User: How can an antibody grip a helical surface where hydrophobic patches lie among glutamates and arginines? The target is a bacterial ribbon-helix-helix protein of the CopG type.

Target: MKPAKIMSISLPPDMQKEVSSVAREERRTVSEVIREAFRQYMALRTVAEIRKQAKKKFGKKMPSLEQINNMVHEGRK

Starting Fv: VH: EVQLVQSGAELKKPGESLKISCKASGYSFLFRNIVWVRQMPGEGLEWMGSIYPIFNGSRYSLSFEGRVTFSVDKSTTTAYLQWSSLKVSDSAIYYCARRKYAGGGSATLDPWGQGTLVTVSS VL: DIVMTQSPSSLSASVGDRVTITCRASQSISNYLNWYQQKPGKAPKVLIYAASRLQSGIPSRFSGSGSGSHFTLTISSLQPEDFATYYCQESYGILSWTFGQGTKVEIK

Folding the sequences together gives this model.
Amino acid sequence: MKPAKIMSISLPPDMQKEVSSVAREERRTVSEVIREAFRQYMALRTVAEIRKQAKKKFGKKMPSLEQINNMVHEGRK
Amino acid sequence: EVQLVQSGAELKKPGESLKISCKASGYSFLFRNIVWVRQMPGEGLEWMGSIYPIFNGSRYSLSFEGRVTFSVDKSTTTAYLQWSSLKVSDSAIYYCARRKYAGGGSATLDPWGQGTLVTVSS
Amino acid sequence: DIVMTQSPSSLSASVGDRVTITCRASQSISNYLNWYQQKPGKAPKVLIYAASRLQSGIPSRFSGSGSGSHFTLTISSLQPEDFATYYCQESYGILSWTFGQGTKVEIK
């Protein structure tokens, strides 16, 4: 596991409240909540980009959700 | 108390549109996926897809892509499932459920809504 | 999609029996496997998560085991309230989740 790097961000007040509430409810740090949300965002972006490129190159042939899931789980290691 | 409360039973005819709701309360709606699950009469549970409210990101199983649409209203913490044109084969109970972190990097569906019975007949 | 296959599809048992239900995944899913219970006319509820961890409020007679592609749910001593349908569900997917077809546990 790589050493964590620290960054500071600002959030709109309602978003900050939501993130803090989820962290409290799940007994997780704010950083853990944001990392999970970012992983989901990146997964959706990756699917959209792969489908766009596959459509250009291969017409109807698209990467499977299984292939995308495997990529995401490899990144969690 | 965390709750998902679904709209009431529907009796529809083929070709009609329908939008059913799932009102979430008691938790932070924005960062938790809402999952939709179909259960046909006498059958098992079938994952339809999910929506992630913070960026309105919908994902559909192959069986349902193009057949249904998910949406959310963040101000009322309500998720929606809709059809533009119902078929008799859409007759089923439809559940919403919250995807929740359960520990150890895993997630569960908890809680579930009470289900919405949709009956489509000529 | 990951295909989840349960066995048996149904079983009959008596109060006090030990019941074992199996679930197989079409690919390795590590320990990303949940078990749900559904009674007639009710929504499902979670029993086990991460293959073997007991959900808060669930009796200890329920246990789960397995990893990779083969999983089991065990009820050590069946009680009257345990007659229900049980589903496994993979939580490996970020974008999709699949249920097994279910196992109905009926009173003998």

Reply: It must cover nonpolar side chains while leaving charged ones with partners or water. All structures and effects here are computed, not measured, and rest on how a structure prediction model rates the interface. Numbering is sequential along each chain. HC and LC mark the antibody's heavy and light chains, and unprefixed residues are the target's.

User: What happens with HC Arg32Phe and HC Tyr52Glu?

Reply: Predicted binding is weaker, so the start remains the working design. The arginine forms salt bridges with Glu25 and Glu26, and the tyrosine rests against Ala37 and Gln40. Losing either could matter, but the variant cannot be placed reliably.

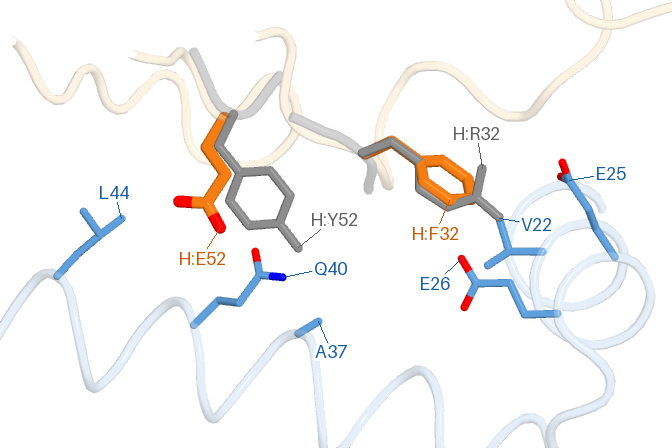
HC Arg32Phe and HC Tyr52Glu, with old side chains gray, new ones orange, and target residues including Glu25, Glu26 and Gln40 blue. Each close-up shows one of several predicted models, with close polar atoms joined by dashes; the discussion ignores those that don't recur across predictions.

User: And LC Ile94Val?

Reply: Predicted affinity holds level, and the change is dropped. Isoleucine grazes Gln40, Ala43 and Arg76, whereas valine meets Asn69 and Val72, with a backbone hydrogen bond to Asn69. HC Ser28 loses its bond to Glu25, perhaps offsetting that gain.

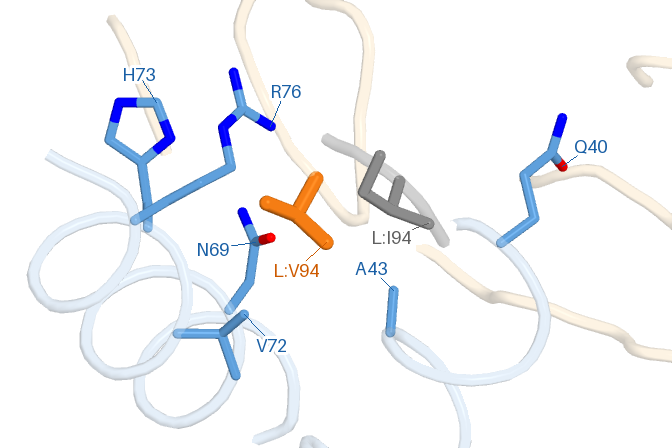
LC Ile94Val with Asn69, Val72 and Arg76.

User: HC Phe31Tyr with HC Tyr101Pro?

Reply: This is a poorer predicted binder, with no dependable pose. The phenylalanine lies against Glu18, Val19, Val22 and Ala37, where a hydroxyl may be costly to bury. Proline removes the ring that meets Glu26 and Arg28.

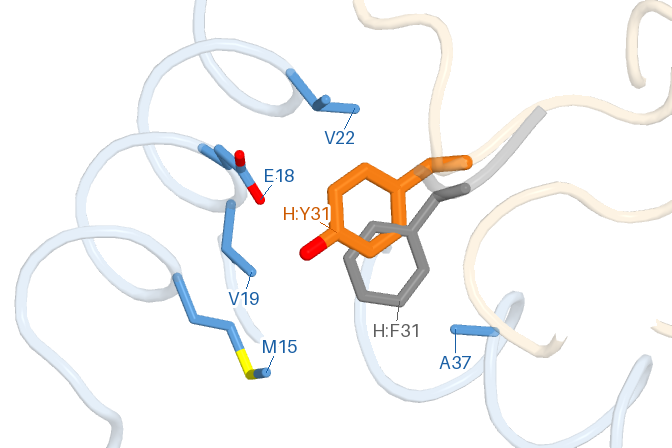
HC Phe31Tyr with Val19, Val22 and Ala37.

User: HC Tyr27Asn, LC Gln27Ala and LC Ile94His?

Reply: Predicted binding is much the same, so none is kept. Histidine hydrogen-bonds to Arg76 and the HC backbone to Glu18, but HC Phe31 leaves Val22. The other changed positions make little or no contact.

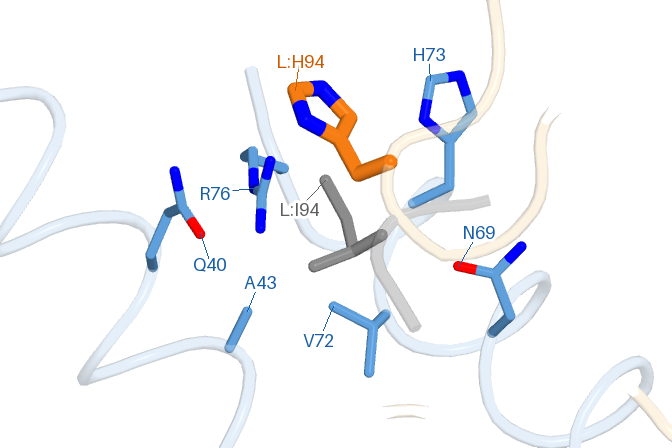
LC Ile94His with His73 and Arg76.

User: HC Phe55Leu, HC Ser58Ala and LC Ile94Tyr?

Reply: Predicted affinity rises, and all three enter the working design. Leucine keeps the phenylalanine's contact with Tyr41 and adds Gln40 and Leu44. Tyrosine replaces glancing contacts with packing against Glu36 and Arg39, hydrogen-bonding to the latter. Alanine, like serine, only skims Leu44. The credit cannot be divided.

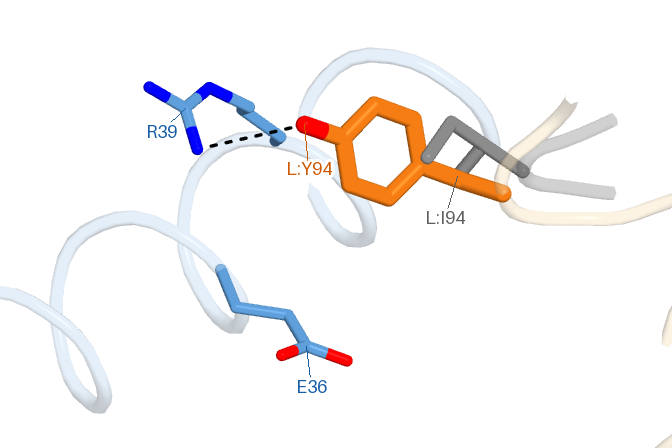
LC Ile94Tyr with Glu36 and Arg39, the old binder overlaid on the new pose.

User: HC Asn33His and HC Gly57Ala?

Reply: Predicted binding is far weaker. The asparagine hydrogen-bonds to Gln40, and the glycine sits beside Leu44. Larger residues may crowd these spots, though no trustworthy pose shows it.

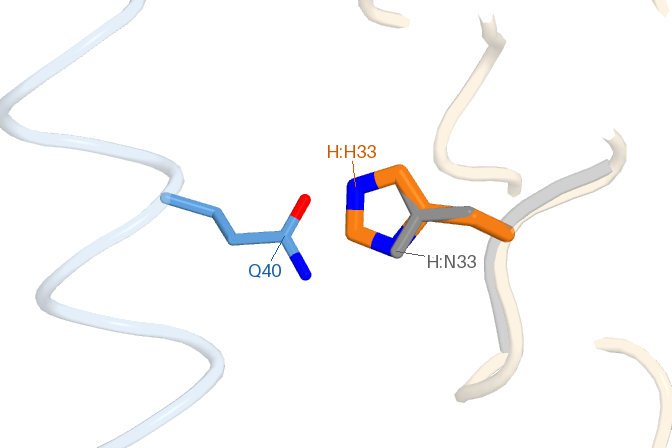
HC Asn33His with Gln40, the variant overlaid on the earlier pose.

User: What about HC Arg59Phe?

Reply: It is expected to be a stronger binder and becomes the working design. Arginine only brushes Leu44 by this stage, while phenylalanine nestles against Leu44, Val47 and Leu65, a nonpolar patch that plausibly prefers a ring to a charge. The pose also shifts, bringing LC Ile2 and LC Gln27 against Glu66.

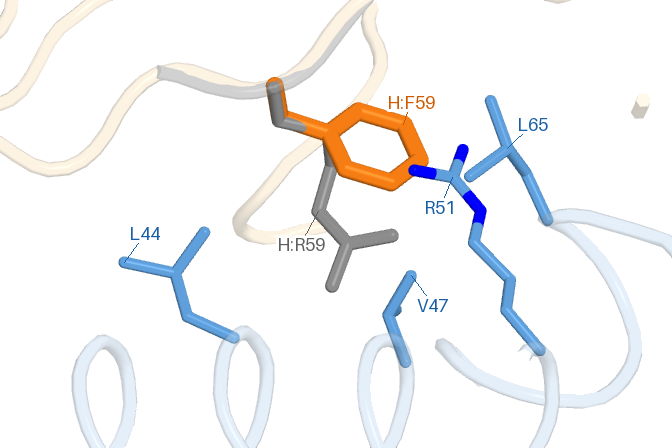
HC Arg59Phe with Leu44, Val47 and Leu65, the old binder overlaid on the new pose.

User: HC Arg99Lys?

Reply: Predicted affinity falls. Arginine forms a salt bridge with Glu36, despite lying near Arg76, while lysine finds no lasting partner. Charge alone seems insufficient without arginine's reach and broad tip.

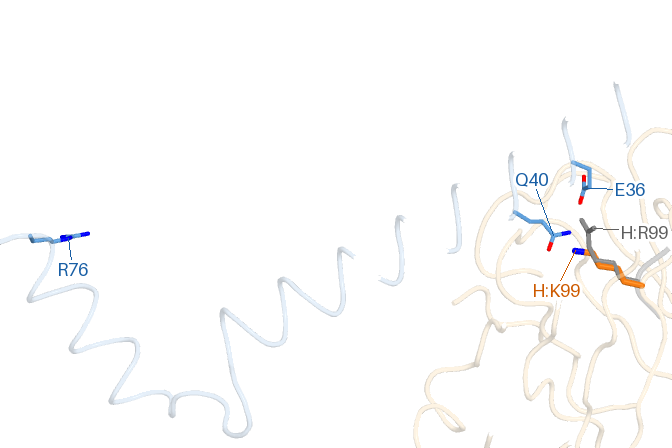
HC Arg99Lys with Glu36 and Arg76.

User: HC Ser28Gly?

Reply: Predicted binding is essentially unchanged, and serine stays. Its hydrogen bond to Glu25 goes, as do some LC bonds, while the HC Leu30 backbone gains one to Glu18. The hydroxyl appears dispensable.

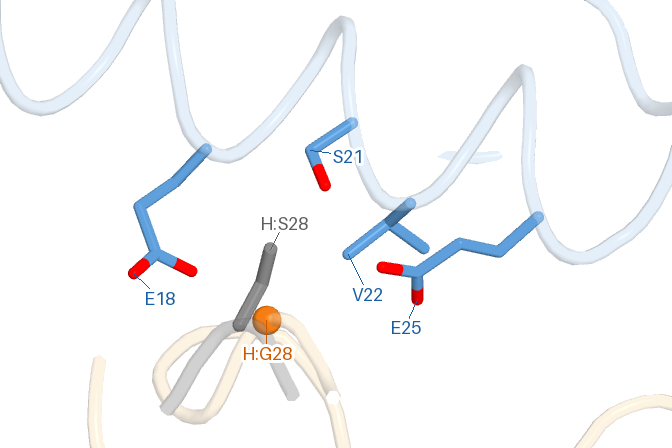
HC Ser28Gly with Glu18 and Glu25.

User: HC Tyr101Gln, LC Gly93Gln and LC Ser96Phe?

Reply: The variant is expected to be a weaker binder. The HC glutamine still meets Glu26 and Arg28, the LC glutamine settles against Asn69, and phenylalanine keeps serine's contact with Leu65. LC contacts with Glu66, Asn70 and Arg76 are lost elsewhere, which may contribute.

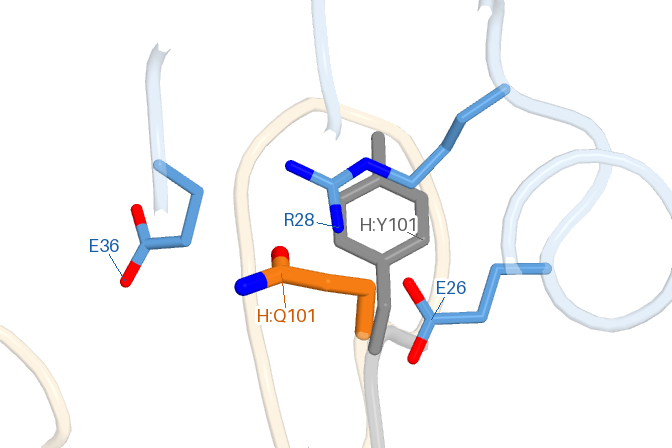
HC Tyr101Gln with Glu26 and Arg28.

User: HC Asn33Tyr, HC Tyr52Arg and HC Tyr101Arg?

Reply: Predicted affinity falls sharply, and the pose is uncertain. The changes remove asparagine's bond to Gln40 and the rings lying against Ala37, Gln40, Glu26 and Arg28. A new positive charge near Arg28 might also be repelled.

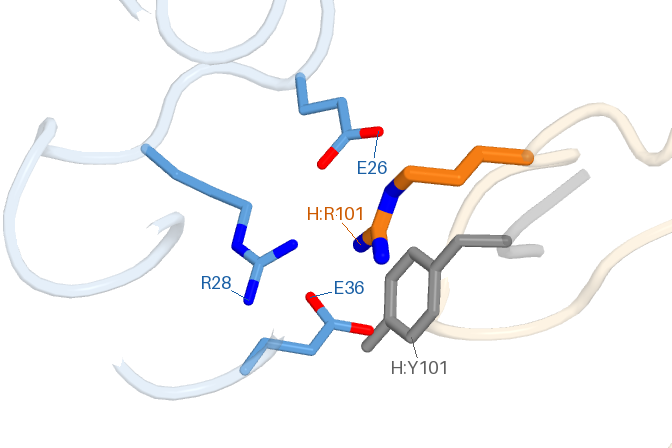
HC Tyr101Arg with Glu26 and Arg28.

User: HC Ser28Val?

Reply: This is a far poorer predicted binder. Valine trades the Glu25 hydrogen bond for contact with Glu18 and Val22, while HC Leu30, HC Phe31 and HC Arg32 each lose some packing. Since glycine is tolerated, branched bulk displacing the loop is a likelier cause than the missing bond.

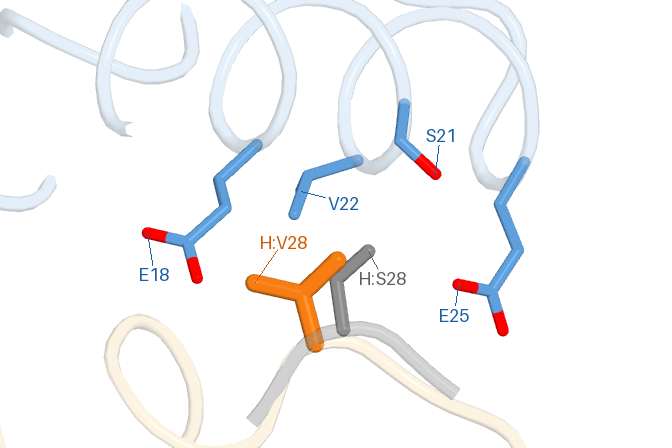
HC Ser28Val with Glu18, Val22 and Glu25.

User: HC Tyr27Lys, LC Tyr32Trp and LC Ser91Lys?

Reply: Predicted binding is weaker. LC Tyr32 leans on His73 and Arg76, and LC Ser91 grazes Arg76, but neither replacement stays in touch with the target. The HC position remains peripheral, so lost LC packing is a plausible cause.

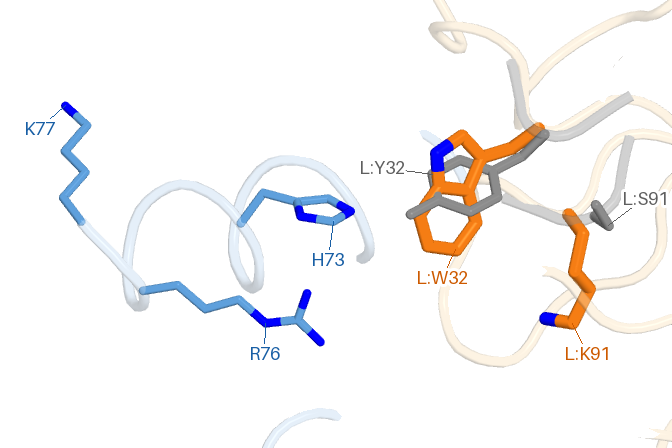
LC Tyr32Trp and LC Ser91Lys with His73 and Arg76.

User: HC Ser28Gly together with HC Arg32Tyr?

Reply: Predicted affinity falls steeply. Tyrosine still touches Val22 and Glu26, but hydrogen bonds replace the salt bridges to Glu25 and Glu26, and HC Arg99 loses its bridge to Glu36. The glycine alone is neutral, which suggests this acidic pair needs arginine's charge.

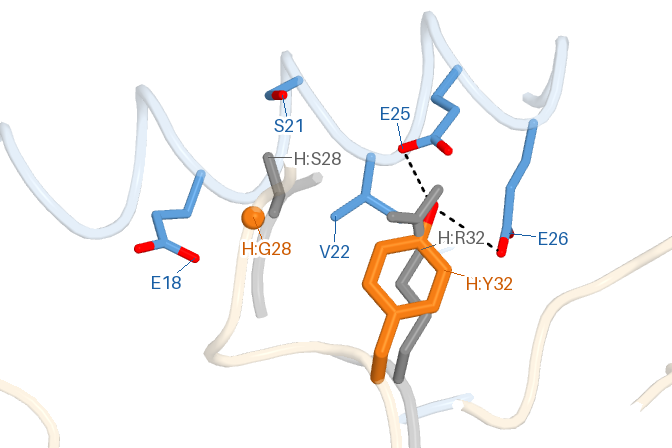
HC Arg32Tyr and HC Ser28Gly with Val22, Glu25 and Glu26.

User: HC Ser28Asn, HC Gly57Thr and LC Tyr92Arg?

Reply: A much weaker binder is expected, and no convincing pose emerges. The tyrosine hydrogen-bonds to Asn70 and, through backbone, to His73 and Arg76, so arginine would bring positive charge to an already basic spot. Both small HC residues also grow, leaving the cause open.

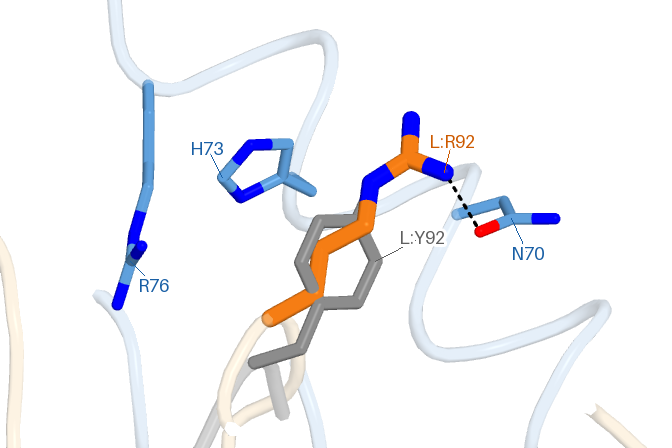
LC Tyr92Arg with Asn70, His73 and Arg76.

User: HC Ala107His and LC Tyr94Gln?

Reply: This is a better predicted binder, and both join the working design. Alanine has no stable contact, whereas histidine touches and hydrogen-bonds to Glu36. Of the tyrosine's broad contacts, which include Glu36, glutamine retains only Arg39. It may make room for histidine, but neither change is tested alone.

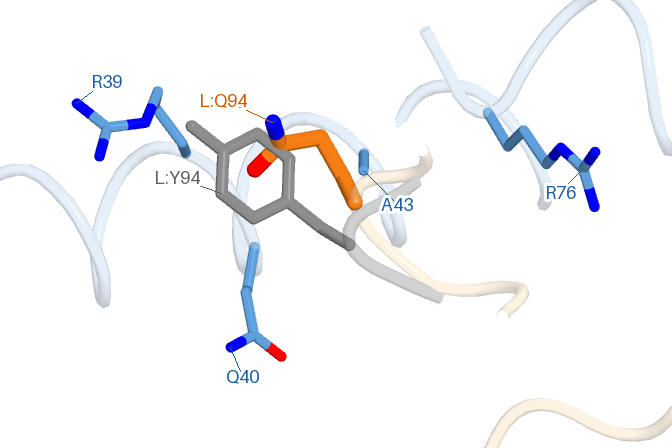
LC Tyr94Gln with Arg39, Gln40 and Arg76, the old binder overlaid on the new pose.

User: HC Phe31Trp and LC Ser96Asn?

Reply: Predicted affinity falls. Tryptophan keeps the phenylalanine's partners and adds Met15, but HC Ser28 loses its Glu25 bond and HC Arg32 leaves Val22. The larger ring may displace its neighbours. Neither LC residue engages the target steadily, though an indirect effect is possible.

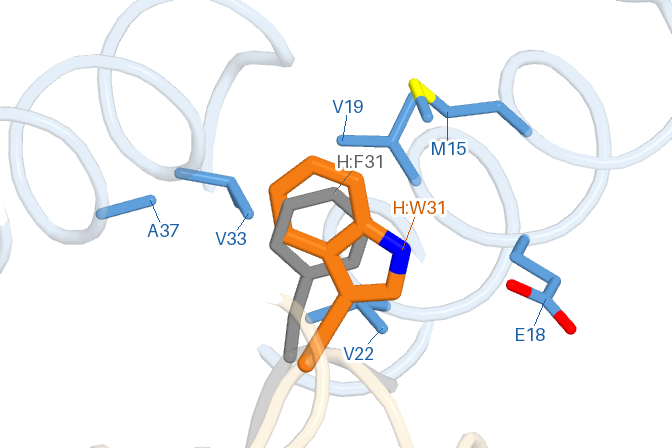
HC Phe31Trp with Met15, Val19, Val22 and Val33.

User: Which design comes out best overall?

Reply: The one carrying HC Phe55Leu, HC Ser58Ala, HC Arg59Phe, HC Ala107His and LC Ile94Gln. Its predicted binding is far stronger than the start's, with moderate confidence in the modelled interface.

Final Fv: VH: EVQLVQSGAELKKPGESLKISCKASGYSFLFRNIVWVRQMPGEGLEWMGSIYPILNGAFYSLSFEGRVTFSVDKSTTTAYLQWSSLKVSDSAIYYCARRKYAGGGSHTLDPWGQGTLVTVSS VL: DIVMTQSPSSLSASVGDRVTITCRASQSISNYLNWYQQKPGKAPKVLIYAASRLQSGIPSRFSGSGSGSHFTLTISSLQPEDFATYYCQESYGQLSWTFGQGTKVEIK

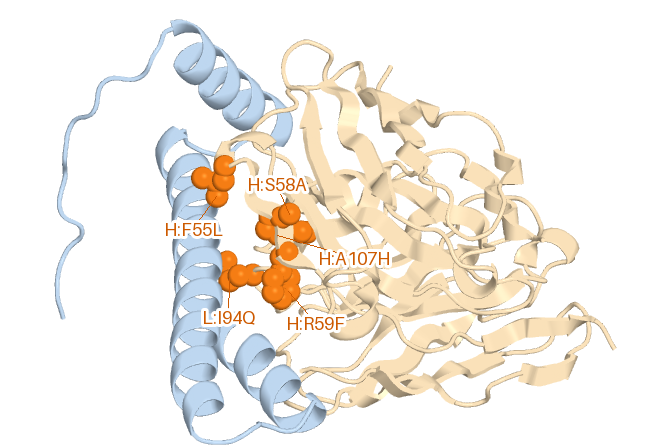
The final complex, target pale blue and binder pale orange, with side chains differing from the start as orange spheres.

User: So what does this target want from a binder?

Reply: The predictions favor well-fitted hydrophobic side chains: HC Phe31 against Val19, Val22, Val33 and Ala37, with HC Leu55, HC Phe59 and LC Leu95 along the stretch from Tyr41 to Val47. They favor HC Arg32 beside Glu25 and Glu26, and HC Arg99 with HC His107 at Glu36, alongside LC Gln94 at Arg39. HC Asn33 and HC Tyr52 at Gln40, and HC Tyr101 at Glu26 and Arg28, look worth keeping, though that evidence comes from combined changes.

They disfavor valine at HC 28, lysine at HC 99 and probably an uncharged residue at HC 32. More tentatively, they argue against extra bulk at HC 31, HC 33 and HC 57.